# An antibody Fv on the loops of dihydrofolate reductase

Our subject is a patch on the surface of a bacterial dihydrofolate reductase. It is made mostly of loops, bordered by helices and a little strand, and it mixes aromatic rings with acidic and basic side chains. We cover it with an antibody Fv and change that Fv round by round, always comparing with the working design, the best one so far. None of these antibodies has been made or assayed, so structures and outcomes alike are computed predictions.

The target sequence: MSEIKIIAAIDSKRGLAKAGKIPWNLPADRSYFRKHVEDGPVAMGWNTYVSNKYKPYGKGKNIIFTRQREKPDDVAISKDAIRFFSKLKEDIWVAGGGQVYKAALPYATHLYLTRVEGNFQCDVFFPEFEDKFKLAHKEKLKTENNTKYQFEIWERK

The starting Fv: VH: EVQLVESGPALVKPTQTLTLTCSFSGFSMSTKIFAASWIRQPPGKALEWLALIISSRRDQYITYSSSLKTRLTISKDTSKSQVVLTMTNMDPVDTATYYCARVRLLSSYGGFFFGLWGRGTLVTVSS VL: QPVLTQPPSASGTPGQRVTISCSGSSSNIGYNAVSWYQQVPGTAPKLLIYGNDKRPSGVPDRFSGSKSATSASLAISGLQSEDEADYYCAALADYDDIIFVFGGGTKLTVL

Numbering runs sequentially along each chain and follows no antibody scheme.

## 1. Heavy-chain position 107

We begin in CDR-H3 with heavy-chain S107->K, and the calculation shows no clear preference. The serine touches target P56 and hydrogen-bonds with target D74. Lysine lies against D74 but gives up those bonds and, despite the opposite charges, forms no salt bridge. We keep the serine.

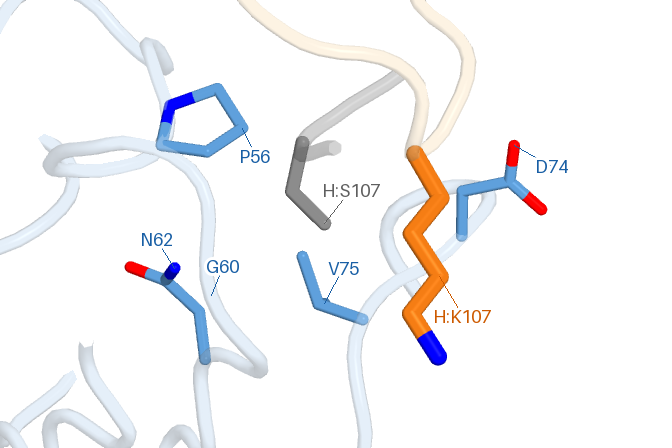
Heavy-chain S107->K near target P56 and D74, with the old side chain in gray, the new one in orange and target residues in blue. These views use one predicted model apiece and draw its polar contacts as dashes; the discussion ignores those that don't recur across predictions.

## 2. Heavy-chain position 58 and light-chain position 95

Next comes heavy-chain R58->F + light-chain Y95->D, a pair predicted to be tolerated, without gain. In CDR-H2, phenylalanine rests against target Q68, which the arginine only grazed. In CDR-L3, aspartate replaces the tyrosine's packing against target R34 with a salt bridge and keeps the backbone hydrogen bond to target K55. Meanwhile heavy-chain D59 loses its bond to target Y54. Gains and losses may cancel, and neither substitution is kept.

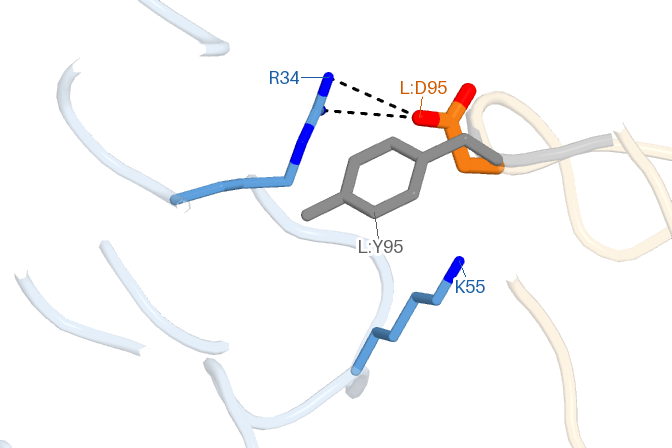
Light-chain Y95->D with target R34 and K55.

## 3. Heavy-chain position 30

Heavy-chain S30->T, in CDR-H1, leaves the prediction essentially unchanged. The serine just brushes target E70, and threonine finds no lasting contact. This position seems too peripheral for an extra methyl group to matter, so we still have the starting Fv.

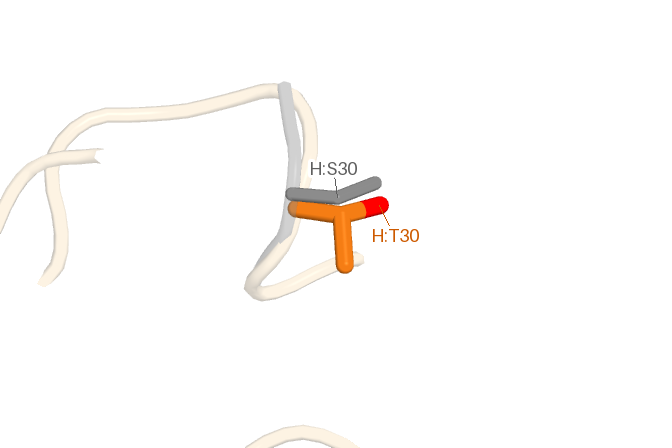
Heavy-chain S30->T, with no target residue near enough to be drawn.

## 4. Heavy-chain position 33

Heavy-chain I33->V is favored by the calculation. This CDR-H1 isoleucine sits against target W46, Y54 and P72. Valine keeps these partners and also reaches E70 and K71. Heavy-chain K32 gains a salt bridge to target D73, and CDR-H3 gains packing against P72 and V75, although heavy-chain S56 and D59 lose bonds to Y54.

Why would a smaller residue touch more? Plausibly, removing a carbon lets the loop settle closer while still offering the rings a hydrophobic surface. The valine enters the working design.

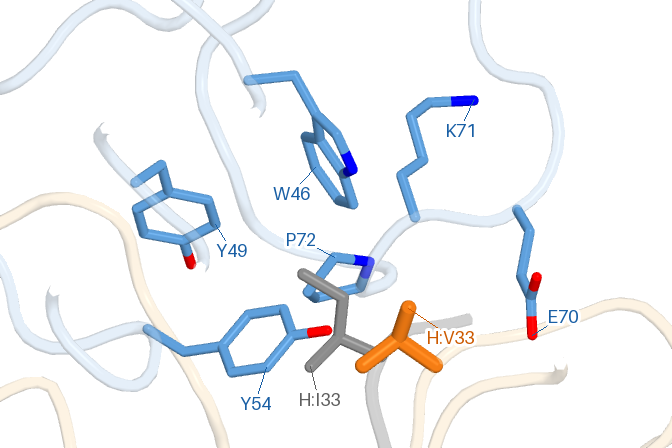
Heavy-chain I33->V among target W46, Y54, E70, K71 and P72.

## 5. Heavy-chain positions 105 and 107

For heavy-chain L105->Q + S107->Q, the predicted effect is neutral. In CDR-H3, position 105 trades packing against target Y54 and P72 for a hydrogen bond to Y49. Glutamine at 107 lies along target K61, D74 and V75 and still bonds to the N62 backbone, but loses the serine's bond to A76. Heavy-chain T31 and V33 gain backbone bonds to target K71, while heavy-chain K32 loses its salt bridge. This looks like an even exchange, and we leave the pair behind.

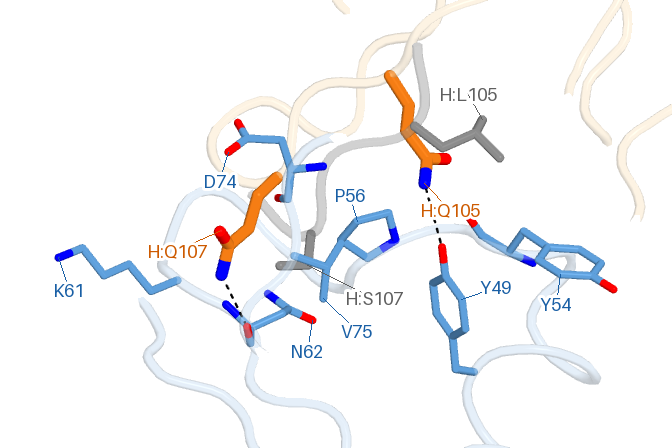
Heavy-chain L105->Q + S107->Q with target Y49, Y54, K61, N62, D74 and V75.

## 6. Heavy-chain positions 105 and 106

Heavy-chain L105->Q + L106->R is predicted to be advantageous. This time glutamine leaves target Y54 and P72 to touch P56, and its backbone bonds to D73. Arginine keeps the leucine's contact with target D74 and adds a salt bridge to D73, as heavy-chain K32 and R102 lose theirs. The backbone bonds to target K71 appear again.

A cation suits these neighboring aspartates, but the substitutions arrive together, so we cannot divide the credit. Both are carried forward.

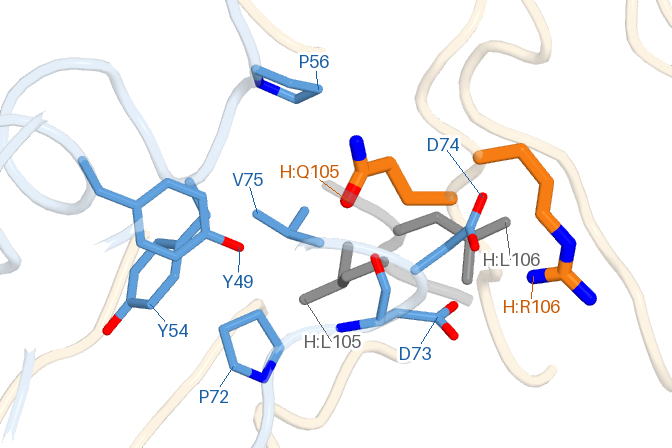
Heavy-chain L105->Q + L106->R with target Y54, P56, P72, D73 and D74.

## 7. Heavy-chain position 56

In CDR-H2, heavy-chain S56->W is strongly disfavored by the calculation. The serine nestles against target W46, Y54 and E70, hydrogen-bonding to Y54 through both backbone and side chain. With tryptophan, the complex cannot be placed reliably, so we have no new contacts to read. Most likely the indole is too bulky for this space. The serine stays.

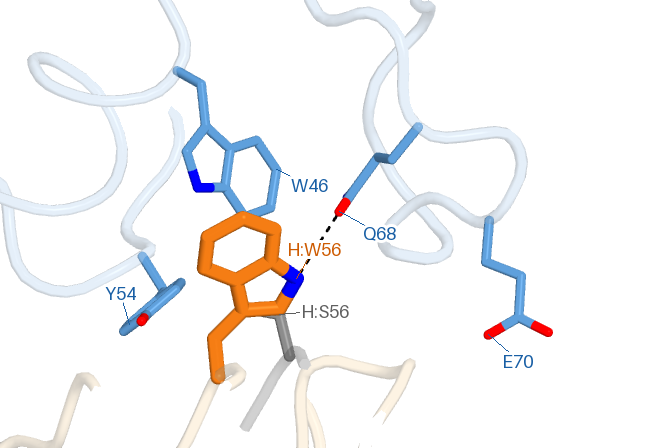
Heavy-chain S56->W with target W46, Y54 and E70.

## 8. Heavy-chain position 56

At the same site, heavy-chain S56->N is predicted to be tolerated, with no advantage. Asparagine retains contact with target W46 and E70 and a side-chain hydrogen bond to Y54, losing the backbone bond and the packing against that tyrosine. A compact polar residue apparently suffices here. The working design is unchanged.

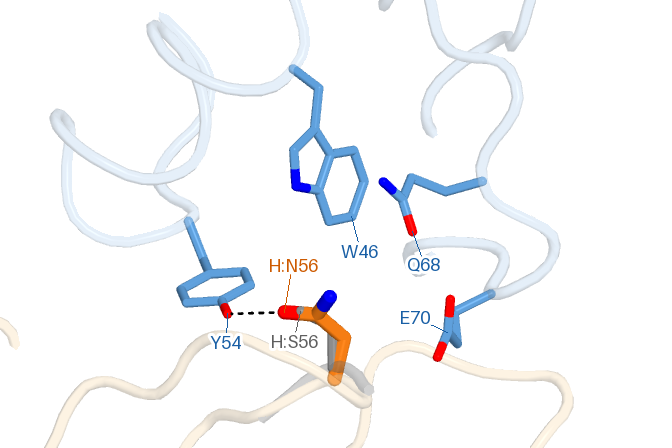
Heavy-chain S56->N with target W46, Y54 and E70.

## 9. Heavy-chain position 107

Now we take heavy-chain S107->Q alone, and the predicted effect is positive. Glutamine preserves the serine's contact with target P56 and its bonds to D74, then adds packing against D74 and V75 and a hydrogen bond to the N62 backbone. Heavy-chain Y109 also gains contact with target G58.

A long, neutral amide seems able to span backbone groups on both sides, which lysine did not do in the starting Fv. Since this substitution brought no gain as part of the pair in round 5, its value probably depends on its neighbors. We adopt it.

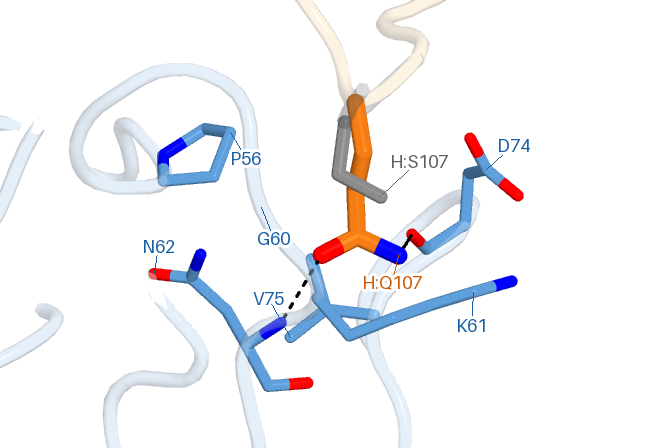
Heavy-chain S107->Q with target P56, N62, D74 and V75.

## 10. Heavy-chain position 54

Heavy-chain I54->L, in CDR-H2, is predicted to be severely damaging. Both isomers lie against target Y54, so the local contact does not explain it. The losses are in CDR-H3, where heavy-chain Q107 leaves target P56 and heavy-chain Y109 leaves E38 and G58. Perhaps isoleucine's branching helps position the surrounding loops. We retain it.

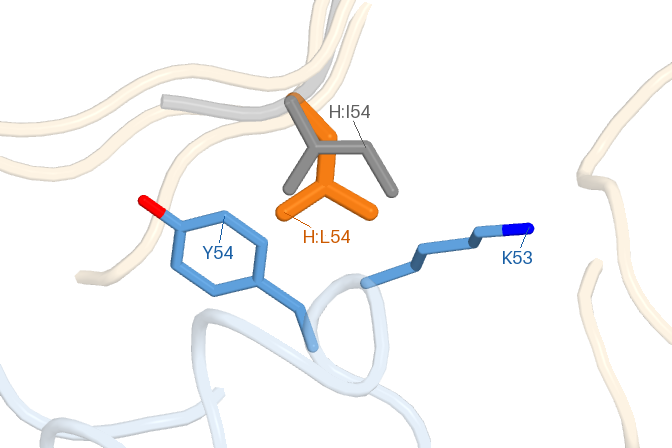
Heavy-chain I54->L beside target K53 and Y54.

## 11. Heavy-chain position 56

We return to heavy-chain S56->N, now with glutamine at heavy-chain 107, and the calculation is again indifferent. Asparagine touches target W46 and E70 and keeps a side-chain bond to Y54, without the serine's other contacts there. Heavy-chain D59 gains a hydrogen bond to target W46, while heavy-chain Q107 loses V75. The tolerance holds in both backgrounds, and we stay with serine.

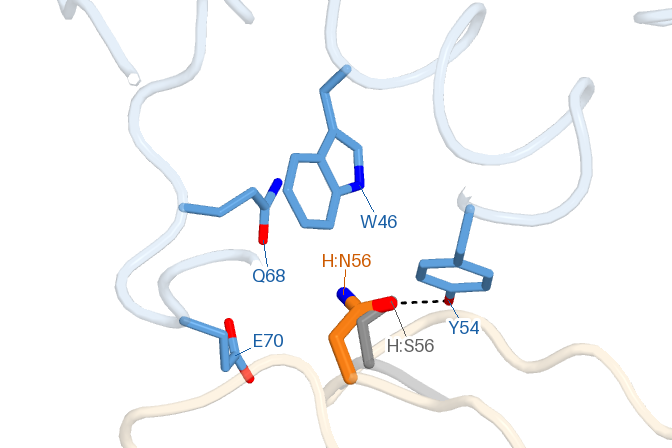
Heavy-chain S56->N with target W46, Y54 and E70.

## 12. Heavy-chain position 106

Heavy-chain R106->N has a large negative predicted effect. Shorter and uncharged, asparagine loses the salt bridge to target D73 and scarcely reaches D74. Heavy-chain Q107 lets go of target N62 and V75, and light-chain Y95 leaves R34. New salt bridges from light-chain D96 to target K53 and K55 do not compensate. Arginine's reach and charge both appear useful, and it remains.

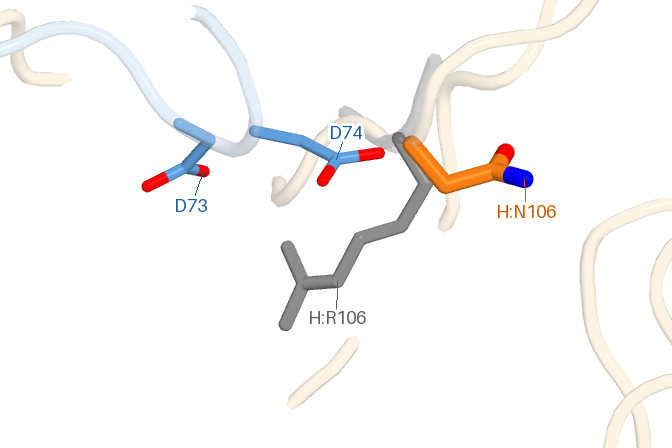
Heavy-chain R106->N with target D73 and D74.

## 13. Light-chain position 98

The calculation strongly disfavors light-chain I98->D, in CDR-L3. The isoleucine lies against target K53 and K55, and aspartate exchanges that packing for a salt bridge to K55. Despite some new heavy-chain contacts, heavy-chain R106 loses its bridge to target D73, and heavy-chain Q107 loosens from D74 and V75. Remember that lysine has a long hydrocarbon stem, and covering it may be worth more here than pairing with its charge. We keep the isoleucine.

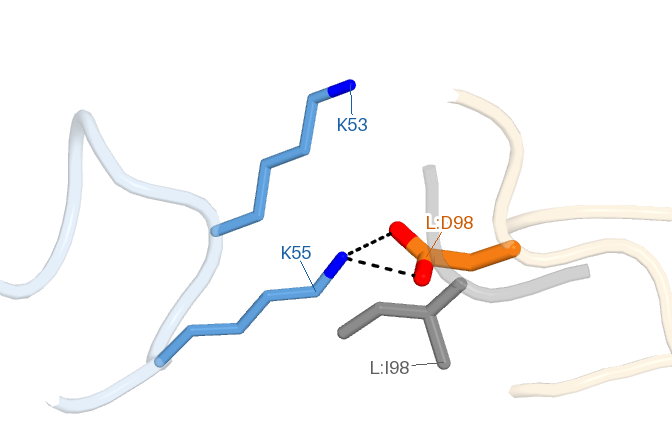
Light-chain I98->D with target K53 and K55.

## 14. Light-chain position 96

Light-chain D96->K is predicted to be highly damaging. The backbone bonds from this CDR-L3 position to target K53 and K55 survive, so direct contacts offer little explanation. Farther off, heavy-chain D59 and Q105 gain hydrogen bonds, but heavy-chain Q107 loses target P56 and heavy-chain Y109 loses E38 and G58. Repulsion from the target lysines is a reasonable guess, and the aspartate stays.

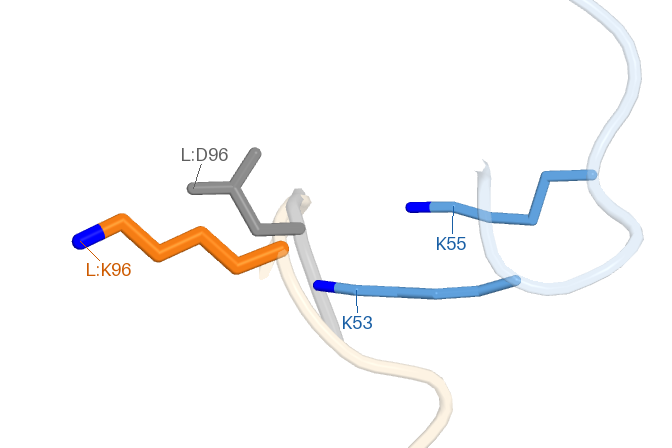
Light-chain D96->K with target K53 and K55.

## What this surface asks of a binder

The best design comes from round 9 and carries heavy-chain I33->V + L105->Q + L106->R + S107->Q. The calculation favors it over the start by a wide margin and models its interface with confidence.

Its sequence: VH: EVQLVESGPALVKPTQTLTLTCSFSGFSMSTKVFAASWIRQPPGKALEWLALIISSRRDQYITYSSSLKTRLTISKDTSKSQVVLTMTNMDPVDTATYYCARVRQRQSYGGFFFGLWGRGTLVTVSS VL: QPVLTQPPSASGTPGQRVTISCSGSSSNIGYNAVSWYQQVPGTAPKLLIYGNDKRPSGVPDRFSGSKSATSASLAISGLQSEDEADYYCAALADYDDIIFVFGGGTKLTVL

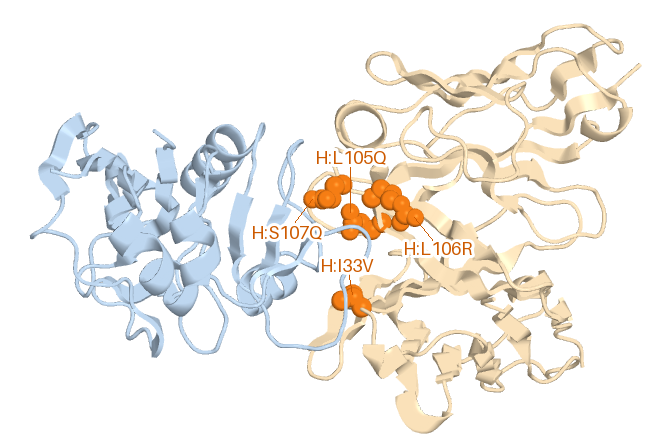
The whole final complex, with the target in pale blue, the Fv in pale orange and the side chains that differ from the start as orange spheres.

Around target W46, Y54 and P72, the predictions favor a close fit: a compact hydrophobic valine at heavy-chain 33, isoleucine at heavy-chain 54, and a small polar residue at heavy-chain 56. They argue against bulk at 56, and even against leucine at 54.

At target D73 and D74, they favor long cationic side chains, supplied by heavy-chain R104 and R106, and disfavor a short neutral one at 106. Alongside, with glutamine at heavy-chain 105, they prefer glutamine at 107 to reach the target's N62 and D74 backbones.

At target K53 and K55, they favor acidic residues at light-chain 96 and 97 beside a hydrophobic one at 98. The changes to avoid there are a positive charge at 96 and giving up the packing at 98 for a salt bridge.